The target was a putative ArsR family transcriptional regulator from Pseudomonadota.

Target sequence: MTVQLLGSIRQLFGEAGLDKLIDQRSVETRANYLAALKPMKGLKARLTKLAEIRSAEGYMAELQKDGRDWLLLENHCPICAAARTCQGFCRAELQLFAEIVGDEGVIVREEHVLAGARRCAYRITPAAK

Starting minibinder sequence: GIVFSKAQKIHMVQSVYEFLLNMLQDAEKVFPEEMKDPKIAKTIRQLKRQNRKDEKREIAEVLAEN

Computed backbone of the complex, before any changes:
């Protein structure tokens, strides 16, 4: 049923229309996240709050330390559960997380559910002082 | 590996259907001219209703697990 709903959106508005919806959703998400993270000072505080927001949205996120790196683990993905593909949403997600990390580090996606991993995992390497 | 409680499973189901509802609501903002077409507006309303029905059904399935 969830896959069928996105198919109906494509039929009503086309692939270009679906792209516009992805962009609009990304704009709304960015605004909400940046507002919530504005009072958080430092990389650890921002990542901790981000994991809380993601869990409240159903991603069931955990933040772990791995040496000097942080691992943000998302144990569920509502988008992947709702869609056979989430490429546009996944790109928008990584872009937002990179903006949240900013100059305080480098973020990469190490594991991706669409590539066969059981969960999504992001590695954040703090910037050198 | 990870085992989720029934409460966590329900939260995950709710999150999927909230994502889909947000997409339908965004369509009203992004396509204001298309929404003037009564057939499109009716289809969006029907999708919202079906979305709620599917959510309730999936929550009931989680609650019915042994």
């Amino acid at each position: 049923m969830t896959v069928q709903l996105l198919g109906s959106i494509r039929q009503l508005f086309g692939e270009a229309g679906l792209d516009k919806l992805i962009d609009q959703r990304s704009v709304e998400t960015r605004a909400n996240y940046l507002a919530a993270l504005k009072p958080m000072k430092g990389l650890k505080a921002r990542l901790t709050k981000l994991a809380e927001i993601r869990s409240a949205e159903g991603y069931m996120a955990e933040l772990q330390k791995d040496g000097r790196d942080w691992l943000l683990l998302e144990n569920h993905c509502p988008i992947c559960a709702a869609a056979r593909t989430c490429q546009g949403f996944c790109r928008a997600e990584l872009q937002l997380f990179a903006e949240i990390v900013g100059d305080e580090g480098v973020i990469v996606r190490e594991e991706h559910v669409l590539a066969g991993a059981r969960r999504c995992a992001y590695r954040i390497t703090p910037a050198a002082k | 590996g990870i085992v989720f409680s029934k409460a966590q499973k329900i939260h995950m189901v709710q999150s999927v259907y909230e994502f889909l509802l947000n997409m339908l609501q965004d369509a009203e903002k992004v396509f204001p001219e298309e929404m003037k077409d009564p057939k499109i507006a009716k289809t969006i309303r029907q999708l919202k209703r079906q979305n709620r029905k599917d959510e309730k059904r999936e929550i009931a399935e989680v609650l019915a697990e042994n």

All structures and outcomes below are computational predictions, untested by experiment.

## Mutant 1

The H11T/D26E mutant's affinity was estimated to be close to that of the template (the best design so far, here the starting binder). In the binder's first helix, H11 had hydrogen-bonded to the backbone of target S55 and A56, whereas T11 only packed against target M60. E26 lost the salt bridge to target R25. Binder S15 also lost its backbone hydrogen bonds, but binder N22 gained a bond to target R25, which may have compensated. Neither substitution was kept.

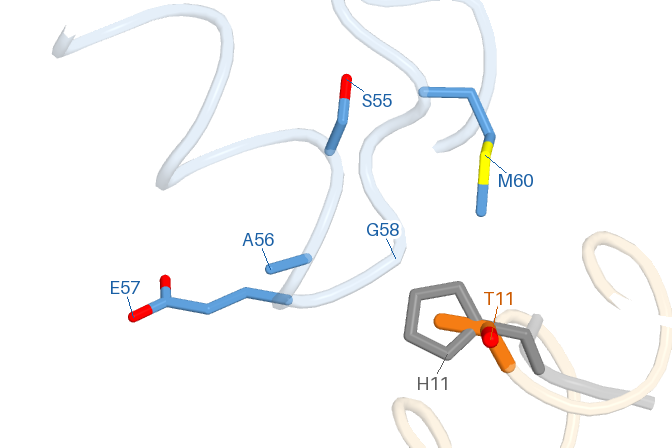
H11T beside target S55, A56, E57, G58 and M60, with the old side chain gray, the new one orange and target residues blue. In every panel, a dashed line is a polar contact in that particular model; only those that persist from model to model count as bonds in the text.

## Mutant 2

For Y17L with D26Q, the computed effect on binding was flat. Shortening binder Y17 removed its contact with target T2. Q26 exchanged the salt bridge to target R25 and the contact with Q24 for a hydrogen bond to target E28. The template was unchanged.

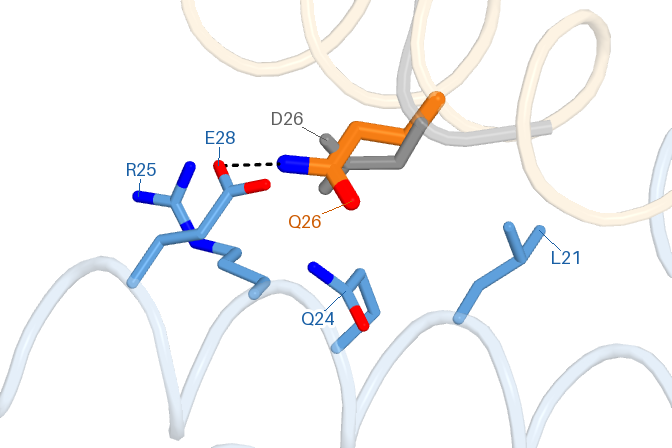
D26Q with target L21, Q24, R25 and E28.

## Mutant 3

Following L20K and M23F, the complex was predicted to be more stable. Binder M23, in the first helix, had touched target L21 and F89, and F23 additionally reached L5, L6, L18 and I22. K20 still lay against target T2 and L5 but lost A82. The aromatic ring plausibly filled this hydrophobic pocket better, although its effect was not separated from that of K20. This mutant became the template.

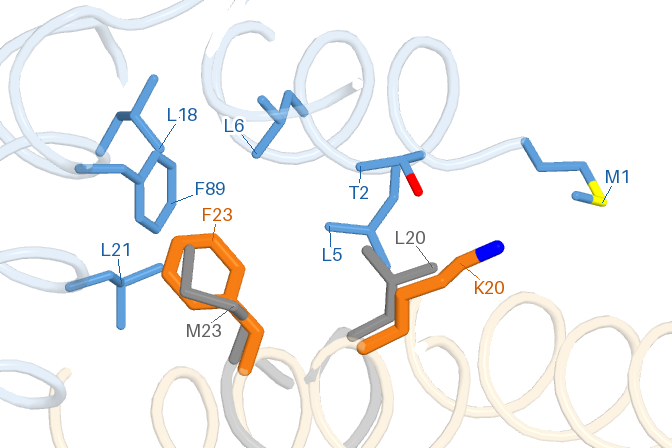
M23F and L20K with target M1, T2, L5, L6, L18, L21 and F89.

## Mutant 4

Carrying D26H and I40V, the binder was expected to bind much like the template. Binder D26 had paired with target R25 while sitting near the like-charged E28. H26 gave up both the attraction and the repulsion, resting instead on target L21 and Q24. In the third helix, V40 preserved the contacts with target L12 and F13. Neither change was adopted.

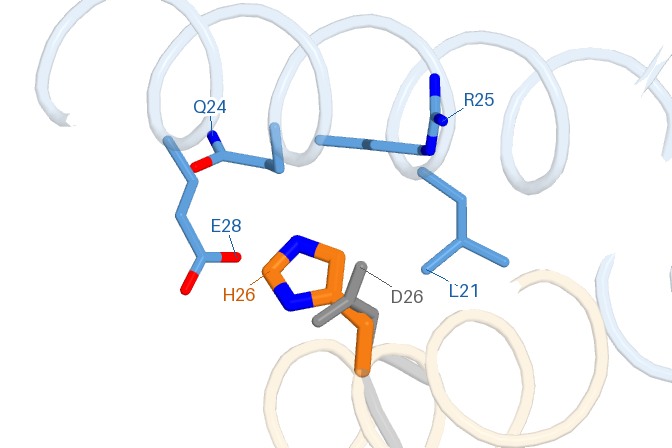
D26H with target L21, Q24, R25 and E28.

## Mutant 5

With Q8E and D26N, predicted binding went up. Binder Q8 had only grazed target M60, whereas E8 packed against it. N26 replaced the salt bridge to target R25 with a hydrogen bond to E28, whose carboxylate should suit an amide better than another acid. However, Q26 had made that bond without a net gain, so side-chain length or E8 may also have mattered. Both substitutions entered the template.

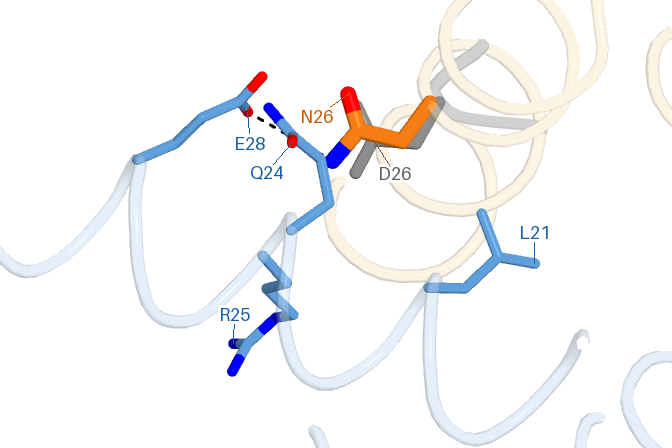
D26N with target L21, Q24, R25 and E28.

## Mutant 6

The affinity of the V16T/K48Y mutant was estimated to exceed the template's. Threonine resembles valine in shape, and binder T16 kept the packing on target P78 while adding a hydrogen bond to its backbone. Position 48, in the third helix, had no persistent target contact as either residue. The new bond was the more visible explanation, though an indirect contribution from Y48 remained possible. Both were carried forward.

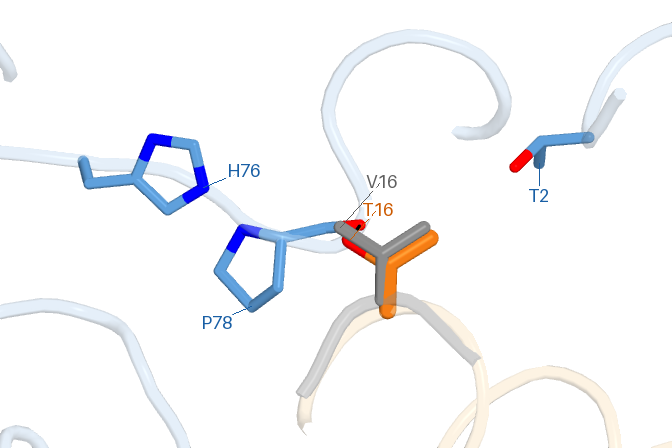
V16T with target T2, H76 and P78.

## Mutant 7

Q25K with T43I was computed to be neutral for binding. Binder position 25 stayed out of steady contact with the target, and I43 lay against target L12 just as T43 had. A more hydrophobic side chain reached no new partner there, and the template was retained.

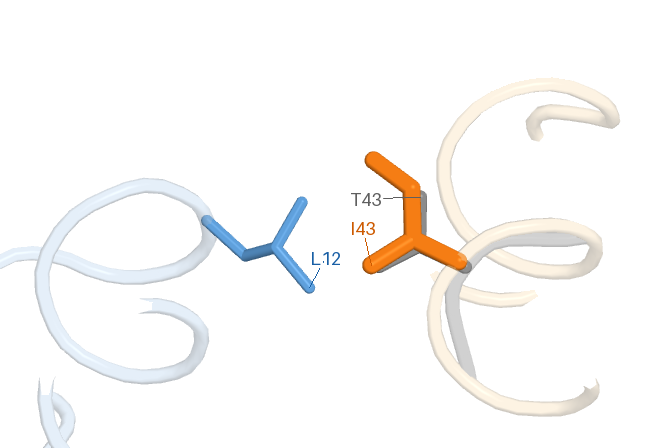
T43I with target L12.

## Mutant 8

After Q14E and A27V, the modelled complex was about as stable as before. Binder position 14 made no lasting target contact in either form. The larger V27 added target F13 to alanine's contact with L21, but binder I44 lost target L12, perhaps offsetting the gain. Neither substitution was kept.

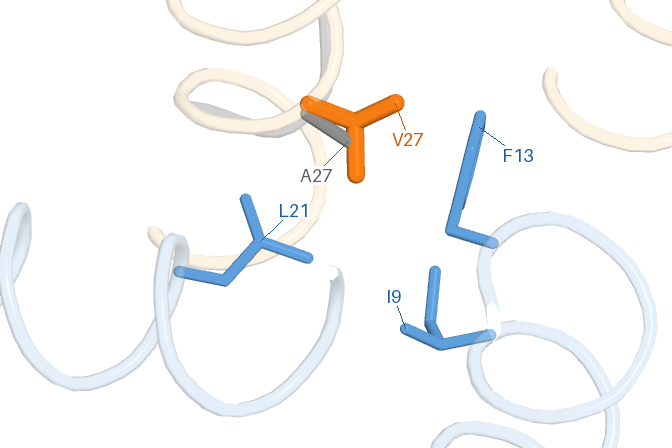
A27V with target I9, F13 and L21.

## Mutant 9

With I2P and Q14E, the binder was predicted to be neither stronger nor weaker than the template. In the binder's N-terminal loop, proline rested on target N75 as isoleucine had, and E14 again stayed clear of the target. The template stood.

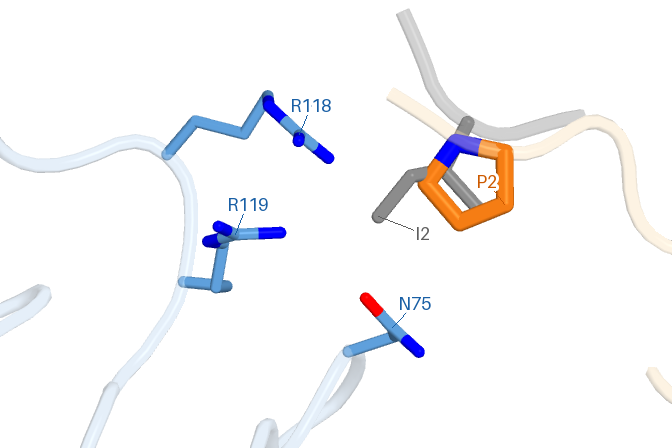
I2P with target N75, R118 and R119.

## Mutant 10

On introducing S15R and F19L, predicted binding went down. Binder S15 had hydrogen-bonded to the backbone of target E57 and G58, which the bulky arginine merely touched. F19 had spanned target R25, I79, A82 and F89, but L19 reached only I79. Binder T16 also lost its hold on target P78. Crowding at 15 and underfilling at 19 could each have contributed, and the mutant was discarded.

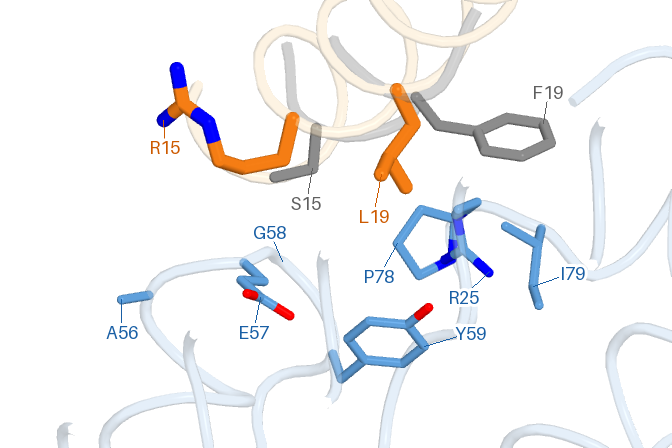
F19L and S15R with target R25, A56, E57, G58, Y59, P78 and I79.

## Mutant 11

The N26D/I40T mutant was estimated to have lower affinity than the template. Binder D26 recovered the salt bridge to target R25 but lost the hydrogen bond to E28 and placed a negative charge near it. T40 still touched target L12 and F13, though a hydroxyl generally suits such nonpolar partners poorly. Either change could have been responsible, and neither was kept.

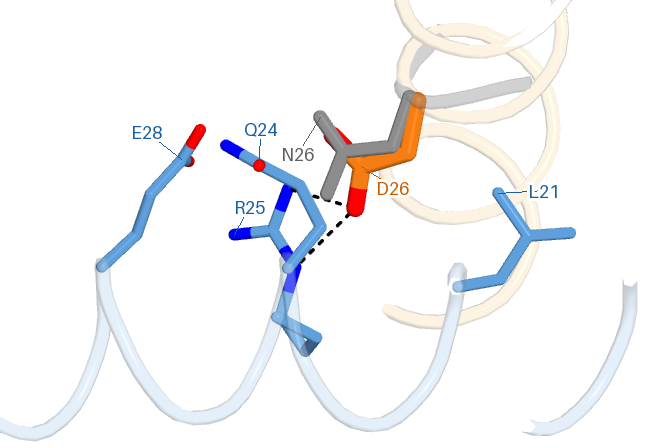
N26D with target L21, Q24, R25 and E28.

## Mutant 12

For T16E with K20L, the computed effect on binding was negative. Binder E16 still touched target P78 but hydrogen-bonded to H76 instead of the P78 backbone. L20 kept the packing on target T2 and L5 but could not make the hydrogen bond to T2 that K20 formed in the template. Both positions had thus lost their earlier polar contacts, a possible cause of the decline. The template was retained.

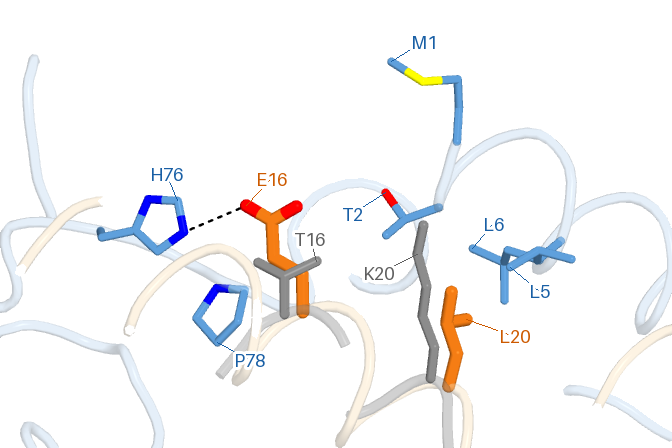
K20L and T16E with target M1, T2, L5, L6, H76 and P78.

## Mutant 13

Following H11I and F23D, the complex was predicted to be far less stable. Binder D23 formed a salt bridge with target R25 but abandoned L6, L18, L21, I22 and F89, and binder F19 lost target A82 and F89. I11 touched target M60 without histidine's backbone hydrogen bonds. Since mutant 1 had tolerated losing those bonds, replacing the pocket-filling ring with a charge was the likelier cause. The mutant was discarded.

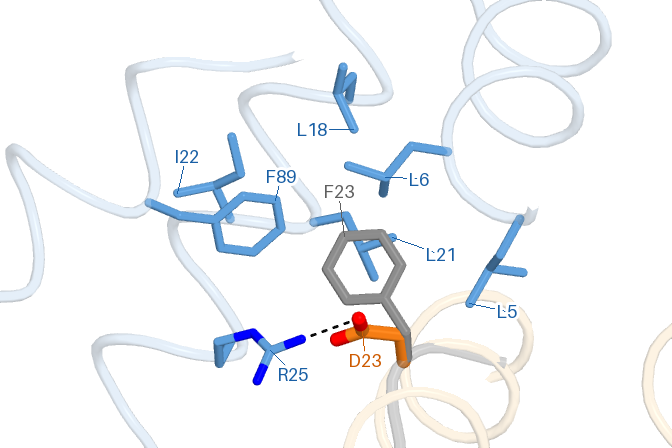
F23D with target L5, L6, L18, L21, I22, R25 and F89.

## Mutant 14

Carrying I2V and K20R, the binder was expected to match the template in strength. Binder V2 maintained the contact with target N75. R20, another long hydrogen-bond donor, kept the bond to target T2 and the packing on L5, and added a bond to the M1 backbone. Neither conservative change was adopted.

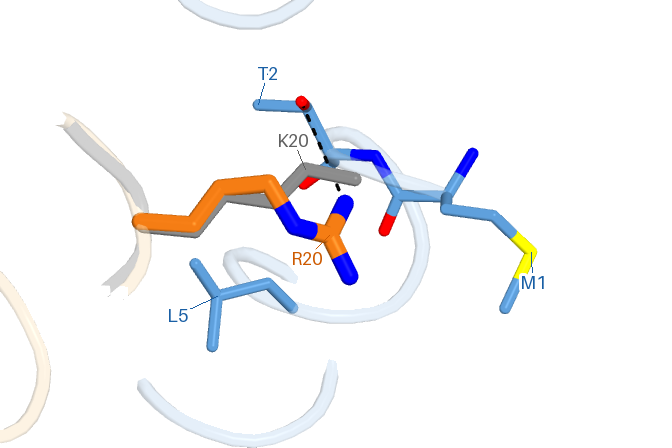
K20R with target M1, T2 and L5.

## Mutant 15

With S15A and N26D, predicted binding fell. Binder A15 still touched target P78 but had no hydroxyl for the backbone of E57 and G58. D26 again traded the hydrogen bond to target E28 for the R25 salt bridge. A second decline involving N26D suggested that asparagine was preferable, although the reversion was never tested alone. The template stood.

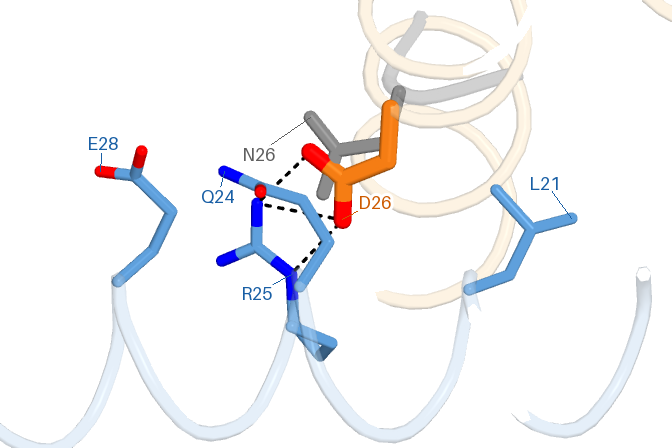
N26D with target L21, Q24, R25 and E28.

## Mutant 16

The E8L/E34I mutant's affinity was estimated to be far below the template's. Binder L8 only brushed target M60, against which E8 had packed, while I34, in the second helix, kept the contact with target F13. Elsewhere, binder F4, M12 and I40 lost target N75, M60 and F13, respectively. These scattered losses hinted at a looser fit but did not clearly explain so large a drop. Both substitutions were rejected.

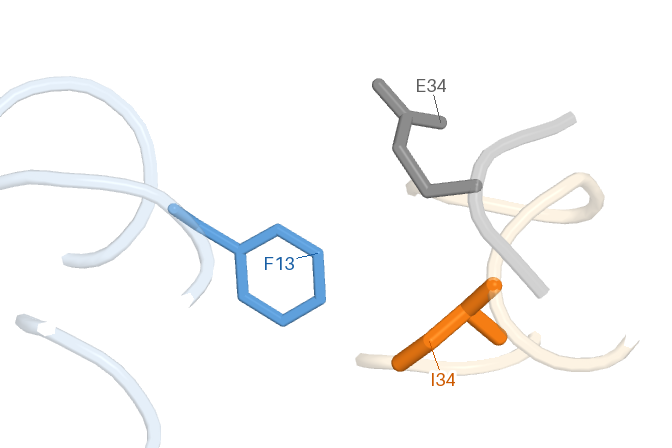
E34I with target F13.

## Mutant 17

E34Q with L47W was computed to be strongly unfavorable for binding. Binder Q34 still touched target F13. In the third helix, L47 had contacted only target S8, whereas W47 also reached L5, I9 and L12. Binder T43 and I44 lost target L12, however, suggesting that the indole displaced its neighbors. Removing the charge at 34, as in mutant 16, may also have been costly. Neither change was kept.

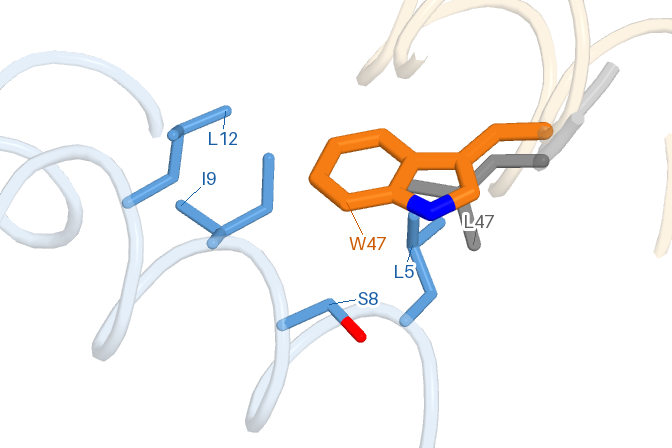
L47W with target L5, S8, I9 and L12.

## Final design and target preferences

The best design overall was mutant 6, which carried Q8E, V16T, L20K, M23F, D26N and K48Y. It was predicted to bind far better than the starting binder, with a confidently modelled interface.

Final sequence: GIVFSKAEKIHMVQSTYEFKLNFLQNAEKVFPEEMKDPKIAKTIRQLYRQNRKDEKREIAEVLAEN

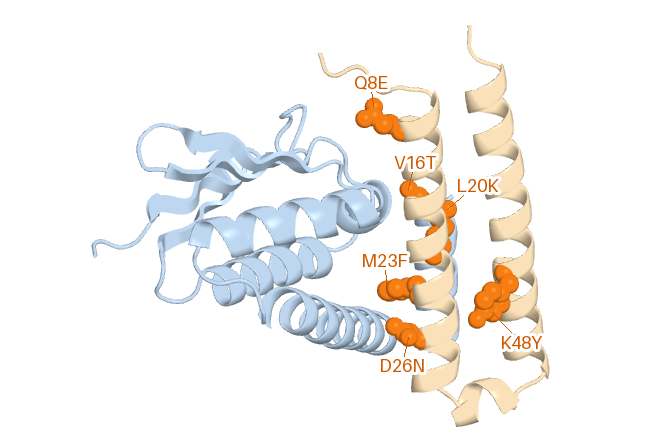
The final complex, with the target pale blue, the binder pale orange and side chains that differ from the start shown as orange spheres.

The predictions favored a first helix centered on aromatic residues, with binder F23 among target L6, L18, L21, I22 and F89, and binder F19 across target I79, A82 and F89. Around them, they favored small hydroxyl-bearing residues at binder 15 and 16 for the backbone of target E57, G58 and P78, lysine or arginine at 20 for target T2, and asparagine at 26 for target E28. Glutamate was the best-supported choice at binder 8 and 34, for reasons the contacts left unclear. Binder V30, F31 and the third helix completed the interface with largely nonpolar packing around target L12, F13 and L21.

Binder positions 2, 14, 25, 27 and 43 tolerated the substitutions tried. Because substitutions came in pairs, individual effects remained inferences, but the predictions argued against an acid at 16, 23 or 26, a smaller residue at 19, and extra bulk at 15 or 47.